Student: The target is YdbS, a membrane protein from Bifidobacterium, or possibly one domain of it.

Its sequence is: MQTRYRYAFNRFMIGDRYLRIRDGWLFRKTTTVPYNRVQHVDTEQGPILRRFGLTTIAIHTAVGEHKIESLDTAEAERVTALIAERVAAAKEDL

The starting design is an 88-residue minibinder: SPYERAVRRLARKMRRAIREVIRDYPDKEEVLKDLKALRRIVRRAHRNLLEMAAMMPSRDEARRAKRNLILLRDAILDVIDEGIDMLQ

A model of the two together, with the target as the first chain:
Amino acid sequence: MQTRYRYAFNRFMIGDRYLRIRDGWLFRKTTTVPYNRVQHVDTEQGPILRRFGLTTIAIHTAVGEHKIESLDTAEAERVTALIAERVAAAKEDL
Amino acid sequence: SPYERAVRRLARKMRRAIREVIRDYPDKEEVLKDLKALRRIVRRAHRNLLEMAAMMPSRDEARRAKRNLILLRDAILDVIDEGIDMLQ
Repeated sequence: MQTRYRYAFNRFMIGDRYLRIRDGWLFRKTTTVPYNRVQHVDTEQGPILRRFGLTTIAIHTAVGEHKIESLDTAEAERVTALIAERVAAAKEDL
Repeated sequence: SPYERAVRRLARKMRRAIREVIRDYPDKEEVLKDLKALRRIVRRAHRNLLEMAAMMPSRDEARRAKRNLILLRDAILDVIDEGIDMLQ
């Protein structure tokens, strides 16, 4: 069950029980989102971002949303599917 | 310089692509919102690359890299801002 993840400009890690989003190299902001707090995951892409092959993932929780921006669309689809699997697994364990 | 020529070519391609979307996509407010999103993405990427350039071992290399990154950012932001101005 080894998690695969990559850092991109938005930098994120898909762990077993949580998602971690990091922004910046030197002045890092790190957000940890447990899967059991995720309500749903959307992809967002307007006509400009689509023309440049970029997609934003929006992760919705009760206290707000967290975004992973500037992923290429194929990577965004893979990441969204993996997060959805983790979220579904976390809710079945209730 | 070869770098400057590559930057100008990129800017021309981006300008053409943005103008085509503005021309063809009916919801101009959605295009405007999306251009502002692209602008935010470019500014974040530039900031991250500047931080990486500051870690270069040579002061001369770091200074040259920073200058080149600023040139690239300005060219790309000019193109995006032109698109935004067309819609406001």

Where does it sit on the target?

Tutor: Its first two helices meet a short target helix running from Pro47 to Phe52, just after Gly46. The binder's second helix continues past target loops bearing Glu69, Ser70, Phe9 and Trp25. The structures and binding outcomes here are all computed, with no affinity measurements behind them.

Student: Would you expect changing the binder's valine 21 to isoleucine to loosen its hold?

Tutor: No, the predicted hold is about the same, so the starting design stays. On the first helix, either side chain rests against target Pro47, Ile48 and Arg51. The extra carbon finds no new partner, and nearby the binder's Glu20 loses its salt bridge to target Arg51.

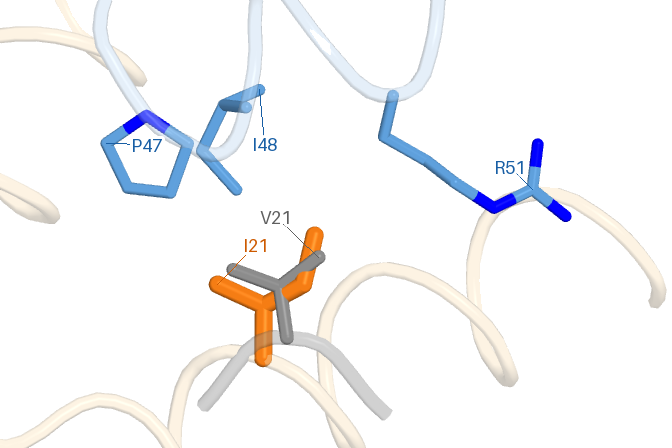
Valine 21 to isoleucine beside target Pro47, Ile48 and Arg51, with the old side chain gray, the new one orange and the target's residues blue. In every panel, a dashed line is a polar contact in that particular model; the text goes by what most predictions agree on, which may be fewer bonds.

Student: Does aspartate 34 to serine, with leucine 35 to phenylalanine, give the target a stronger partner?

Tutor: No, a far weaker one is predicted, with no reliable placement on the target. In the starting design, Asp34 on the second helix hydrogen-bonds to the backbone of target Gly46, Ile48 and Leu49, while Leu35 touches Ile48. A helix's first turn exposes backbone NH groups that a carboxylate can cap. Serine may be too short and lacks the charge, though the bulky phenylalanine could also contribute.

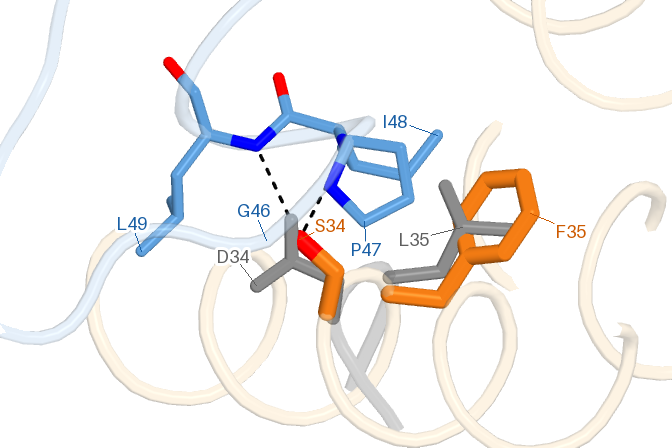
Aspartate 34 to serine and leucine 35 to phenylalanine, near target Gly46, Pro47, Ile48 and Leu49.

Student: Would tyrosine 25 to tryptophan, with aspartate 34 to methionine, hurt the binder's grip?

Tutor: Yes, predicted binding is much weaker, again without a dependable pose. The binder's Tyr25 lies in a loop against target Pro47. Tryptophan keeps an aromatic ring there, whereas methionine cannot reproduce the backbone hydrogen bonds of Asp34. That makes methionine the likelier cause, though this pair cannot settle it.

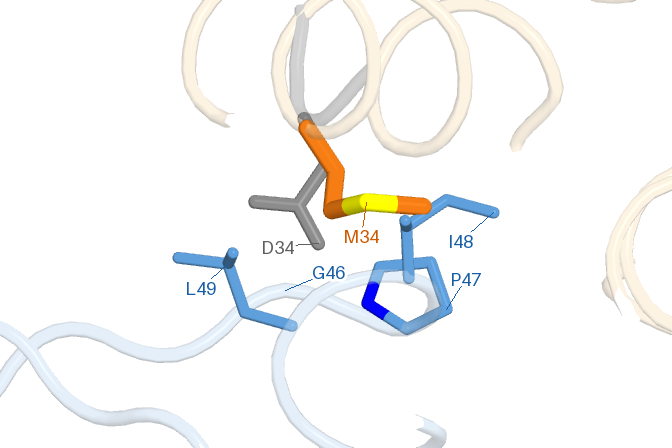
Aspartate 34 to methionine, overlaid on the earlier pose beside target Gly46, Pro47, Ile48 and Leu49.

Student: What does alanine 37 to valine, with isoleucine 41 to histidine, do to binding?

Tutor: It strengthens predicted binding, and this becomes the best design so far. Both positions are on the second helix. Ala37 has no steady contact, but valine reaches target Leu49 and Glu69, plausibly filling a gap. Position 41 shifts from target Glu69 to Ser70, a polar neighbor that may suit histidine. The binder's Met52 also gains contact with target Phe9. Neither substitution can take the credit alone.

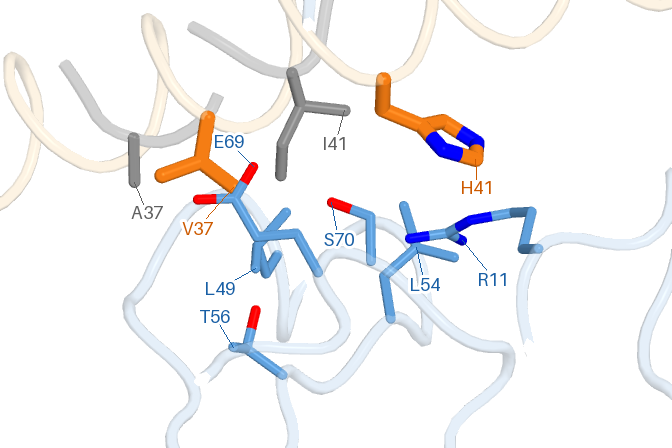
Isoleucine 41 to histidine and alanine 37 to valine, near target Leu49, Leu54, Glu69 and Ser70.

Student: Would you expect valine 21 to tyrosine, with histidine 41 to serine, to loosen the hold?

Tutor: Yes, it is predicted to loosen, so both are dropped. Tyrosine keeps valine's partners, target Pro47, Ile48 and Arg51, but the binder's Ala17 and Ile18 lose contact with target Arg51 and Phe52, perhaps displaced by the ring. Serine only grazes target Ser70, which histidine rests against. Either change could be responsible.

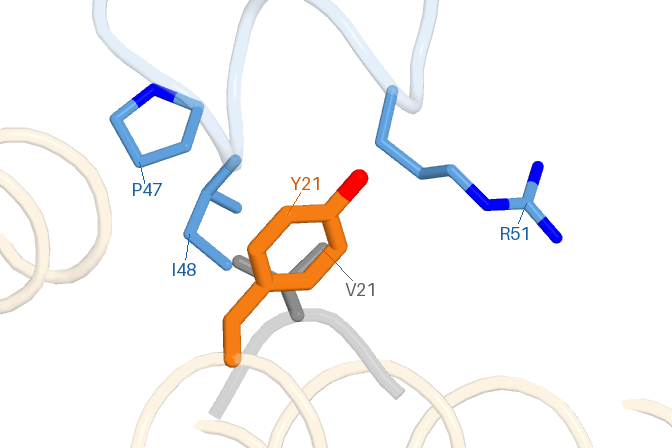
Valine 21 to tyrosine beside target Pro47, Ile48 and Arg51.

Student: Does aspartate 34 to leucine make a stronger partner than the best design so far?

Tutor: No, a much weaker one is predicted, with no trustworthy pose. This substitution isolates position 34. Leucine is close to aspartate in size and shape, but its side chain cannot accept hydrogen bonds from the backbone of target Ile48 and Leu49. Despite those hydrophobic neighbors, the spot appears to need a polar cap.

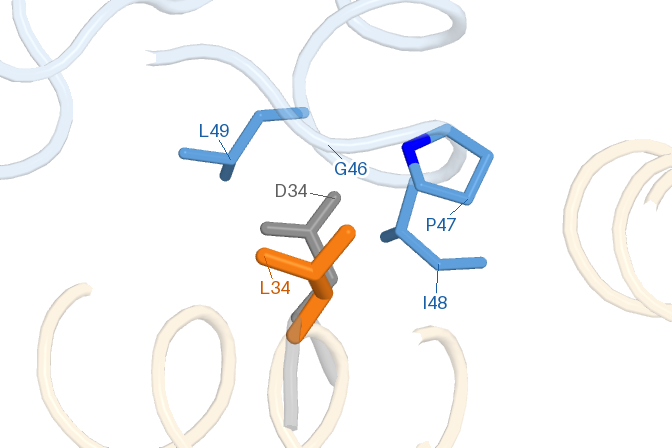
Aspartate 34 to leucine, overlaid on the earlier pose beside target Gly46, Pro47, Ile48 and Leu49.

Student: Would valine 21 to isoleucine, with arginine 44 to lysine, hurt the grip?

Tutor: No, predicted binding holds steady, and the pair is not kept. Position 21 retains its partners. The binder's Arg44, on the second helix, hydrogen-bonds to the backbone of target Glu69 but lies against the similarly charged target Arg11. Lysine gives up both contacts and only brushes the surface, so a loss and a relief may offset each other.

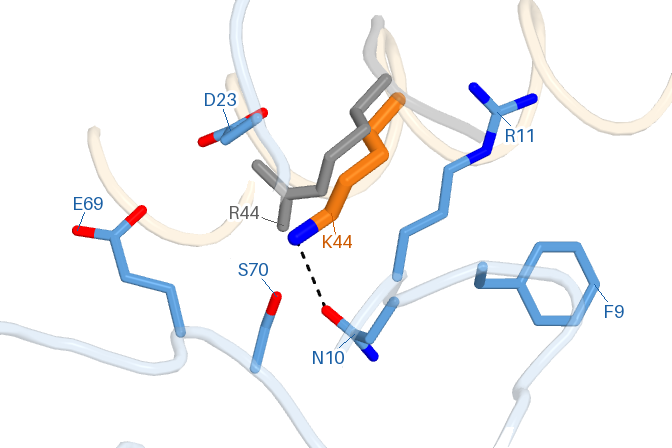
Arginine 44 to lysine near target Phe9, Arg11, Asp23, Glu69 and Ser70.

Student: What does leucine 35 to glutamate, with arginine 44 to histidine, do to binding?

Tutor: Nothing notable is predicted, so the best design so far stands. Glutamate still touches target Ile48, as leucine does. Histidine trades arginine's contacts with target Arg11 and Glu69 for packing against target Phe9 and Phe27. Both positions seem to allow quite different chemistry, at least in combination.

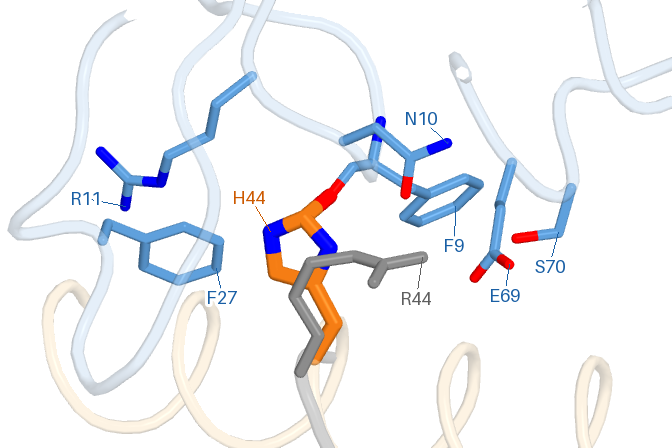
Arginine 44 to histidine near target Phe9, Arg11, Phe27 and Glu69.

Student: Would you expect histidine 41 to glutamine, with methionine 52 to isoleucine, to loosen the hold?

Tutor: Yes, the modelled hold loosens. Glutamine still meets target Ser70, but isoleucine, farther along the second helix, loses methionine's contact with target Phe9. The binder's Leu38 also slips off target Ile48 and Leu49. Histidine's flat ring or methionine's flexible reach may be what is missed.

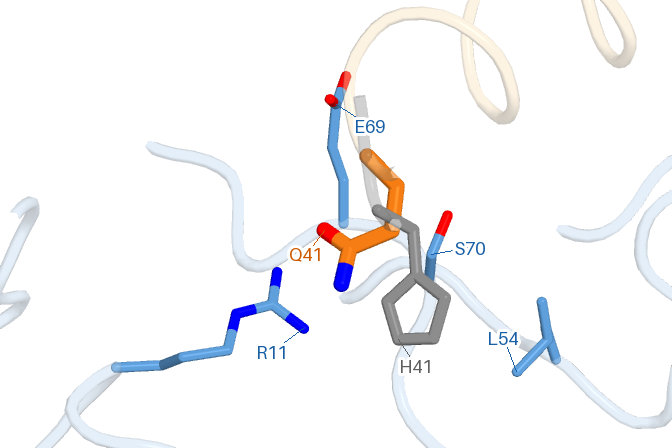
Histidine 41 to glutamine near target Arg11, Leu54, Glu69 and Ser70.

Student: Does aspartate 34 to leucine, with leucine 38 to aspartate, give the target a stronger partner?

Tutor: No, the prediction is far weaker, with no convincing docked position. The cap on the target helix is gone, and a charge replaces the leucine that covers target Ile48, Leu49 and Phe52. An aspartate one turn along apparently cannot stand in for Asp34. Since leucine at 34 is already so damaging alone, the cost at 38 is unknown.

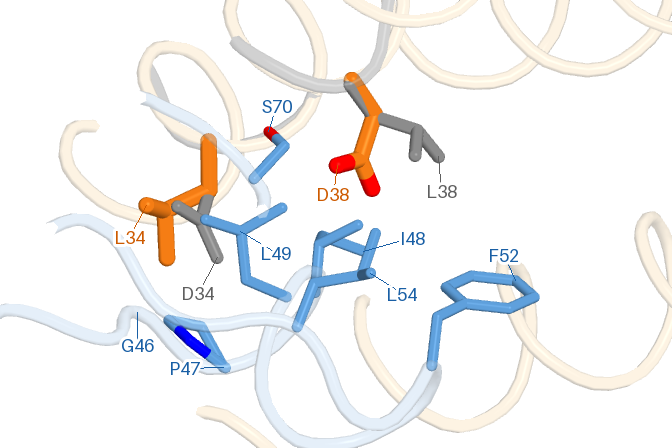
Aspartate 34 to leucine and leucine 38 to aspartate, overlaid on the earlier pose near target Gly46, Ile48, Leu49 and Phe52.

Student: Would histidine 41 to glutamine, with methionine 52 to tyrosine, hurt the grip?

Tutor: Yes, it is expected to weaken binding. Glutamine again touches target Ser70, and tyrosine, despite its size, makes no lasting contact in place of methionine's with target Phe9. Both glutamine designs lose that contact too, so the two positions remain entangled.

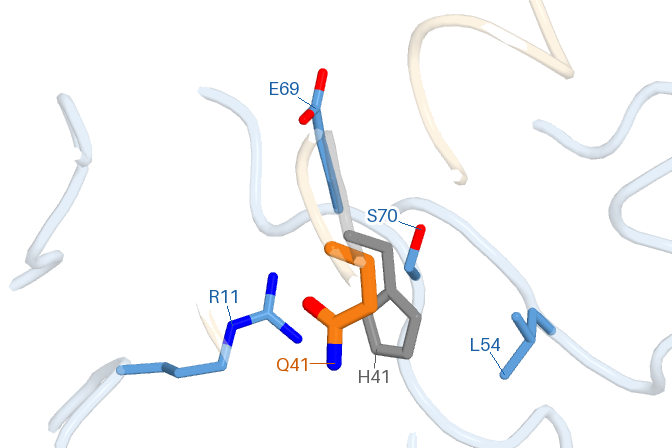
Histidine 41 to glutamine beside target Ser70, with Arg11, Leu54 and Glu69 also drawn.

Student: What does arginine 40 to tryptophan do to binding?

Tutor: It greatly weakens predicted binding. The binder's Arg40, on the second helix, forms a salt bridge with target Glu69. Tryptophan lies against target Trp25 instead, and some packing elsewhere is lost. As this is the only substitution, it suggests that the charge pair is worth much more than the new aromatic contact.

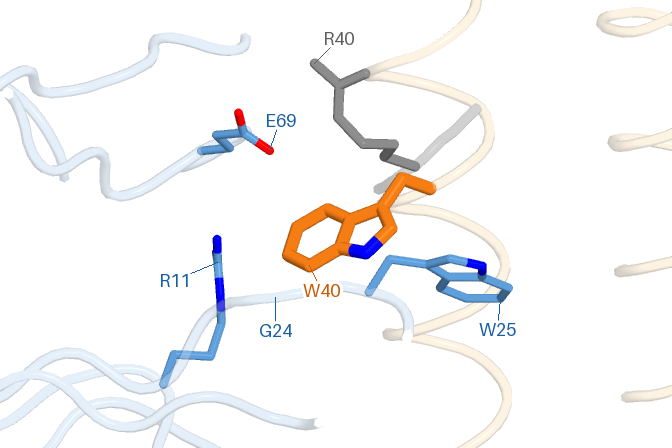
Arginine 40 to tryptophan near target Arg11, Gly24, Trp25 and Glu69.

Student: Would you expect proline 2 to asparagine, with arginine 44 to lysine, to loosen the hold?

Tutor: Yes, it loosens in the prediction. Position 2, at the start of the first helix, has no steady target contact either way. Lysine loses arginine's hydrogen bond to the target Glu69 backbone and only skims target Arg11 and Asp23. Yet the earlier Lys44 design, with Ile21, holds level, so the contacts do not fully explain this drop.

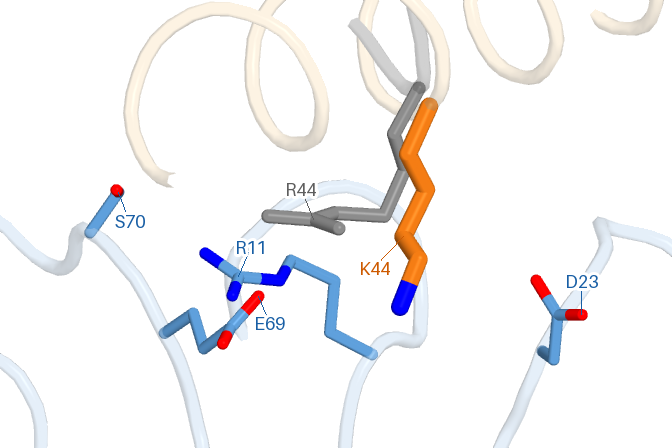
Arginine 44 to lysine near target Arg11, Asp23, Glu69 and Ser70.

Student: Does tyrosine 25 to tryptophan alone make a stronger partner than the best design so far?

Tutor: No, an equivalent one is predicted, and tyrosine stays. Either ring lies against target Pro47, a common pairing of aromatic and proline. This supports the inference that methionine at 34 causes the large loss when those two substitutions come together.

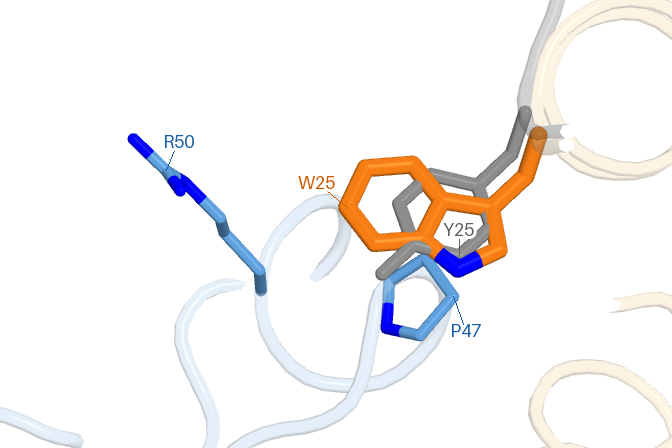
Tyrosine 25 to tryptophan near target Pro47 and Arg50.

Student: Would leucine 35 to aspartate, with glutamate 51 to asparagine, hurt the grip?

Tutor: No, computed binding holds steady, and neither is carried forward. Aspartate loses leucine's contact with target Ile48, and asparagine, late in the second helix, loses a salt bridge to target Arg28. Those contacts may be dispensable, or offset by a new hydrogen bond from the binder's His41 to target Ser70.

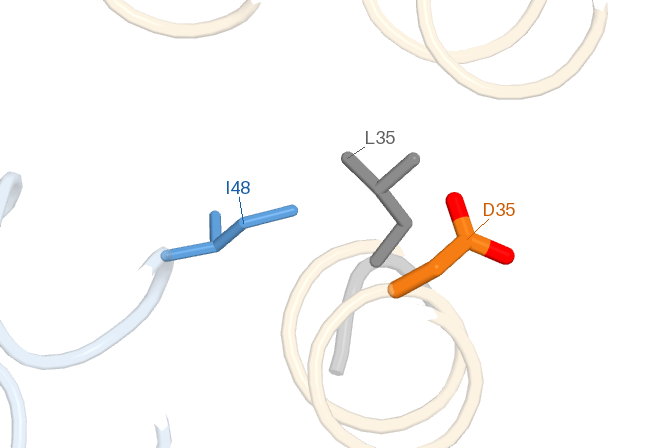
Leucine 35 to aspartate beside target Ile48.

Student: What does valine 21 to isoleucine, on its own, do to the best design so far?

Tutor: It strengthens predicted binding, and joins Val37 and His41 as the new best design so far. Its partners remain target Pro47, Ile48 and Arg51. Elsewhere, the binder's Asp34 regains a hydrogen bond to the target Gly46 backbone and His41 reaches target Leu54, though both also happen in designs that do not improve. Isoleucine may fit more snugly, but it is neutral in the starting design and alongside Lys44, so the benefit seems to depend on context.

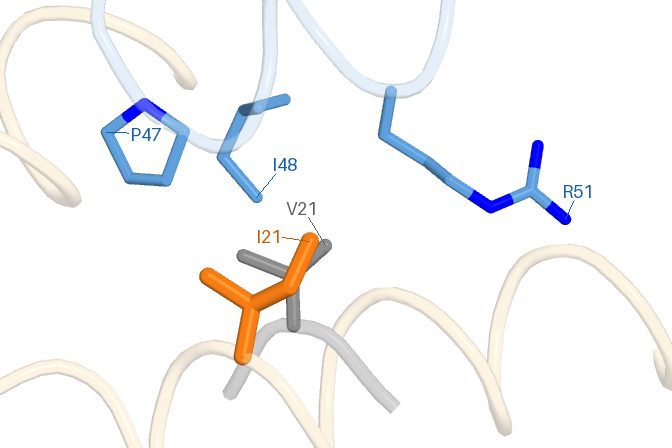
Valine 21 to isoleucine against target Pro47, Ile48 and Arg51.

Student: Would you expect isoleucine 21 to glycine, with lysine 33 to glutamate, to loosen the hold?

Tutor: Yes, a looser hold is predicted, so both are dropped. Glycine leaves target Pro47 and hardly reaches Ile48 or Arg51, and it also tends to destabilize helices. Glutamate, on the second helix, removes a positive charge near target Lys67 but gains no steady contact. The lost packing is the likelier cause, though it is not isolated.

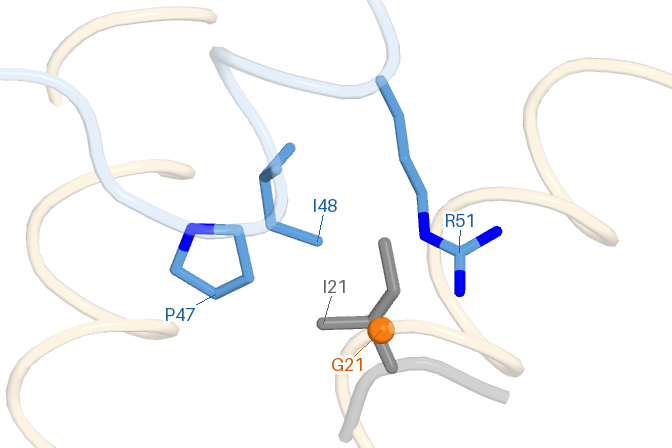
Isoleucine 21 to glycine beside target Pro47, Ile48 and Arg51.

Student: Does methionine 55 to phenylalanine give the target a stronger partner?

Tutor: No, the prediction is about equal, and methionine stays. In the best design so far, this far end of the second helix makes no steady contact with the target. Phenylalanine finds none either, so its ring probably has nothing to add.

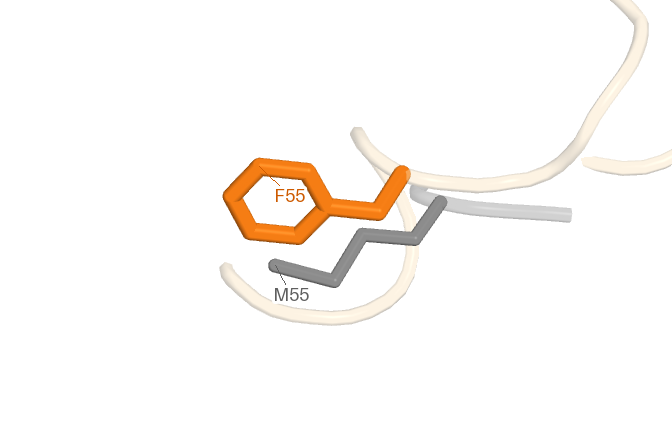
Methionine 55 to phenylalanine, with no target residue close enough to be drawn.

Student: Would aspartate 34 to lysine hurt the grip?

Tutor: Yes, predicted binding falls sharply, and no credible pose remains. Aspartate hydrogen-bonds to the backbone of target Gly46, Ile48 and Leu49. Lysine's amine donates hydrogen bonds where acceptors seem to be needed, and brings a positive charge to the partially positive end of the target helix.

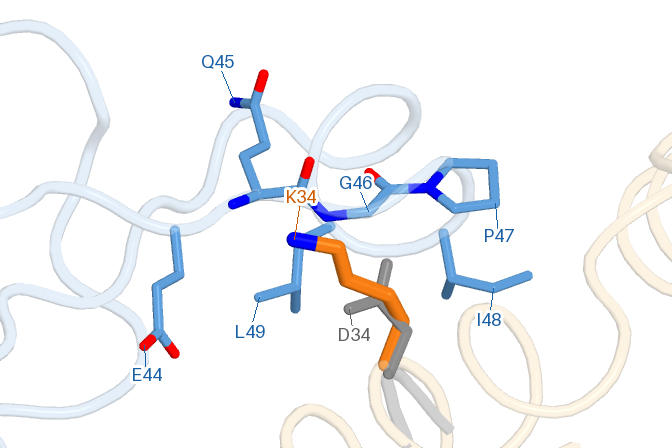
Aspartate 34 to lysine, overlaid on the earlier pose near target Glu44, Gly46, Ile48 and Leu49.

Student: Which design is best overall?

Tutor: The one with valine 21 to isoleucine, alanine 37 to valine and isoleucine 41 to histidine. Its predicted binding is far better than the starting design's, and its interface is modelled with confidence.

Its sequence is: SPYERAVRRLARKMRRAIREIIRDYPDKEEVLKDLKVLRRHVRRAHRNLLEMAAMMPSRDEARRAKRNLILLRDAILDVIDEGIDMLQ

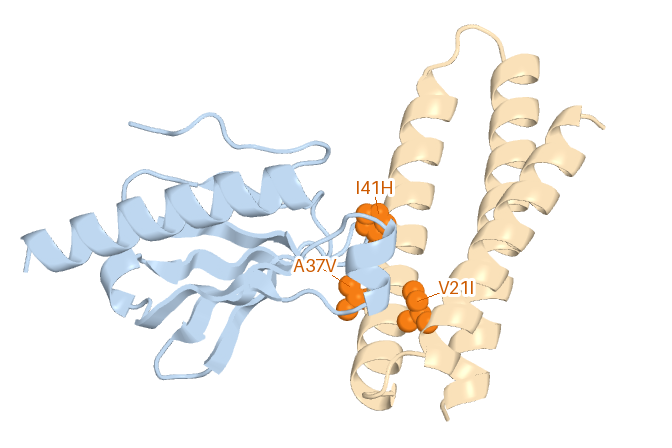
The whole final complex, with the target pale blue, the binder pale orange and the side chains that differ from the start as orange spheres.

Student: What does this target want from a binder?

Tutor: Above all, the predictions favor aspartate at binder position 34, capping the target helix through the backbone of Gly46, Ile48 and Leu49. Every design that replaces it loses a reliable pose. They also strongly favor arginine at 40, paired with target Glu69.

Around those anchors, they favor a branched hydrophobic side chain at 21, with isoleucine best in the final setting, and an aromatic ring at 25 against target Pro47. The binder's Met14, Ile18, Val31 and Leu38 complete a nonpolar cover over target Ile48 and Phe52, though none is changed alone. Valine at 37 and histidine at 41 are favored as a pair, reaching target Leu49, Glu69 and Ser70. Positions 35, 51 and 55 appear tolerant, and the evidence at 44 is mixed.

The predictions argue most clearly against a hydrophobic or positive side chain at 34, and against trading the salt bridge at 40 for aromatic bulk. Less certainly, because each comes with a second substitution, they disfavor glycine or tyrosine at 21, serine or glutamine at 41, and isoleucine or tyrosine at 52.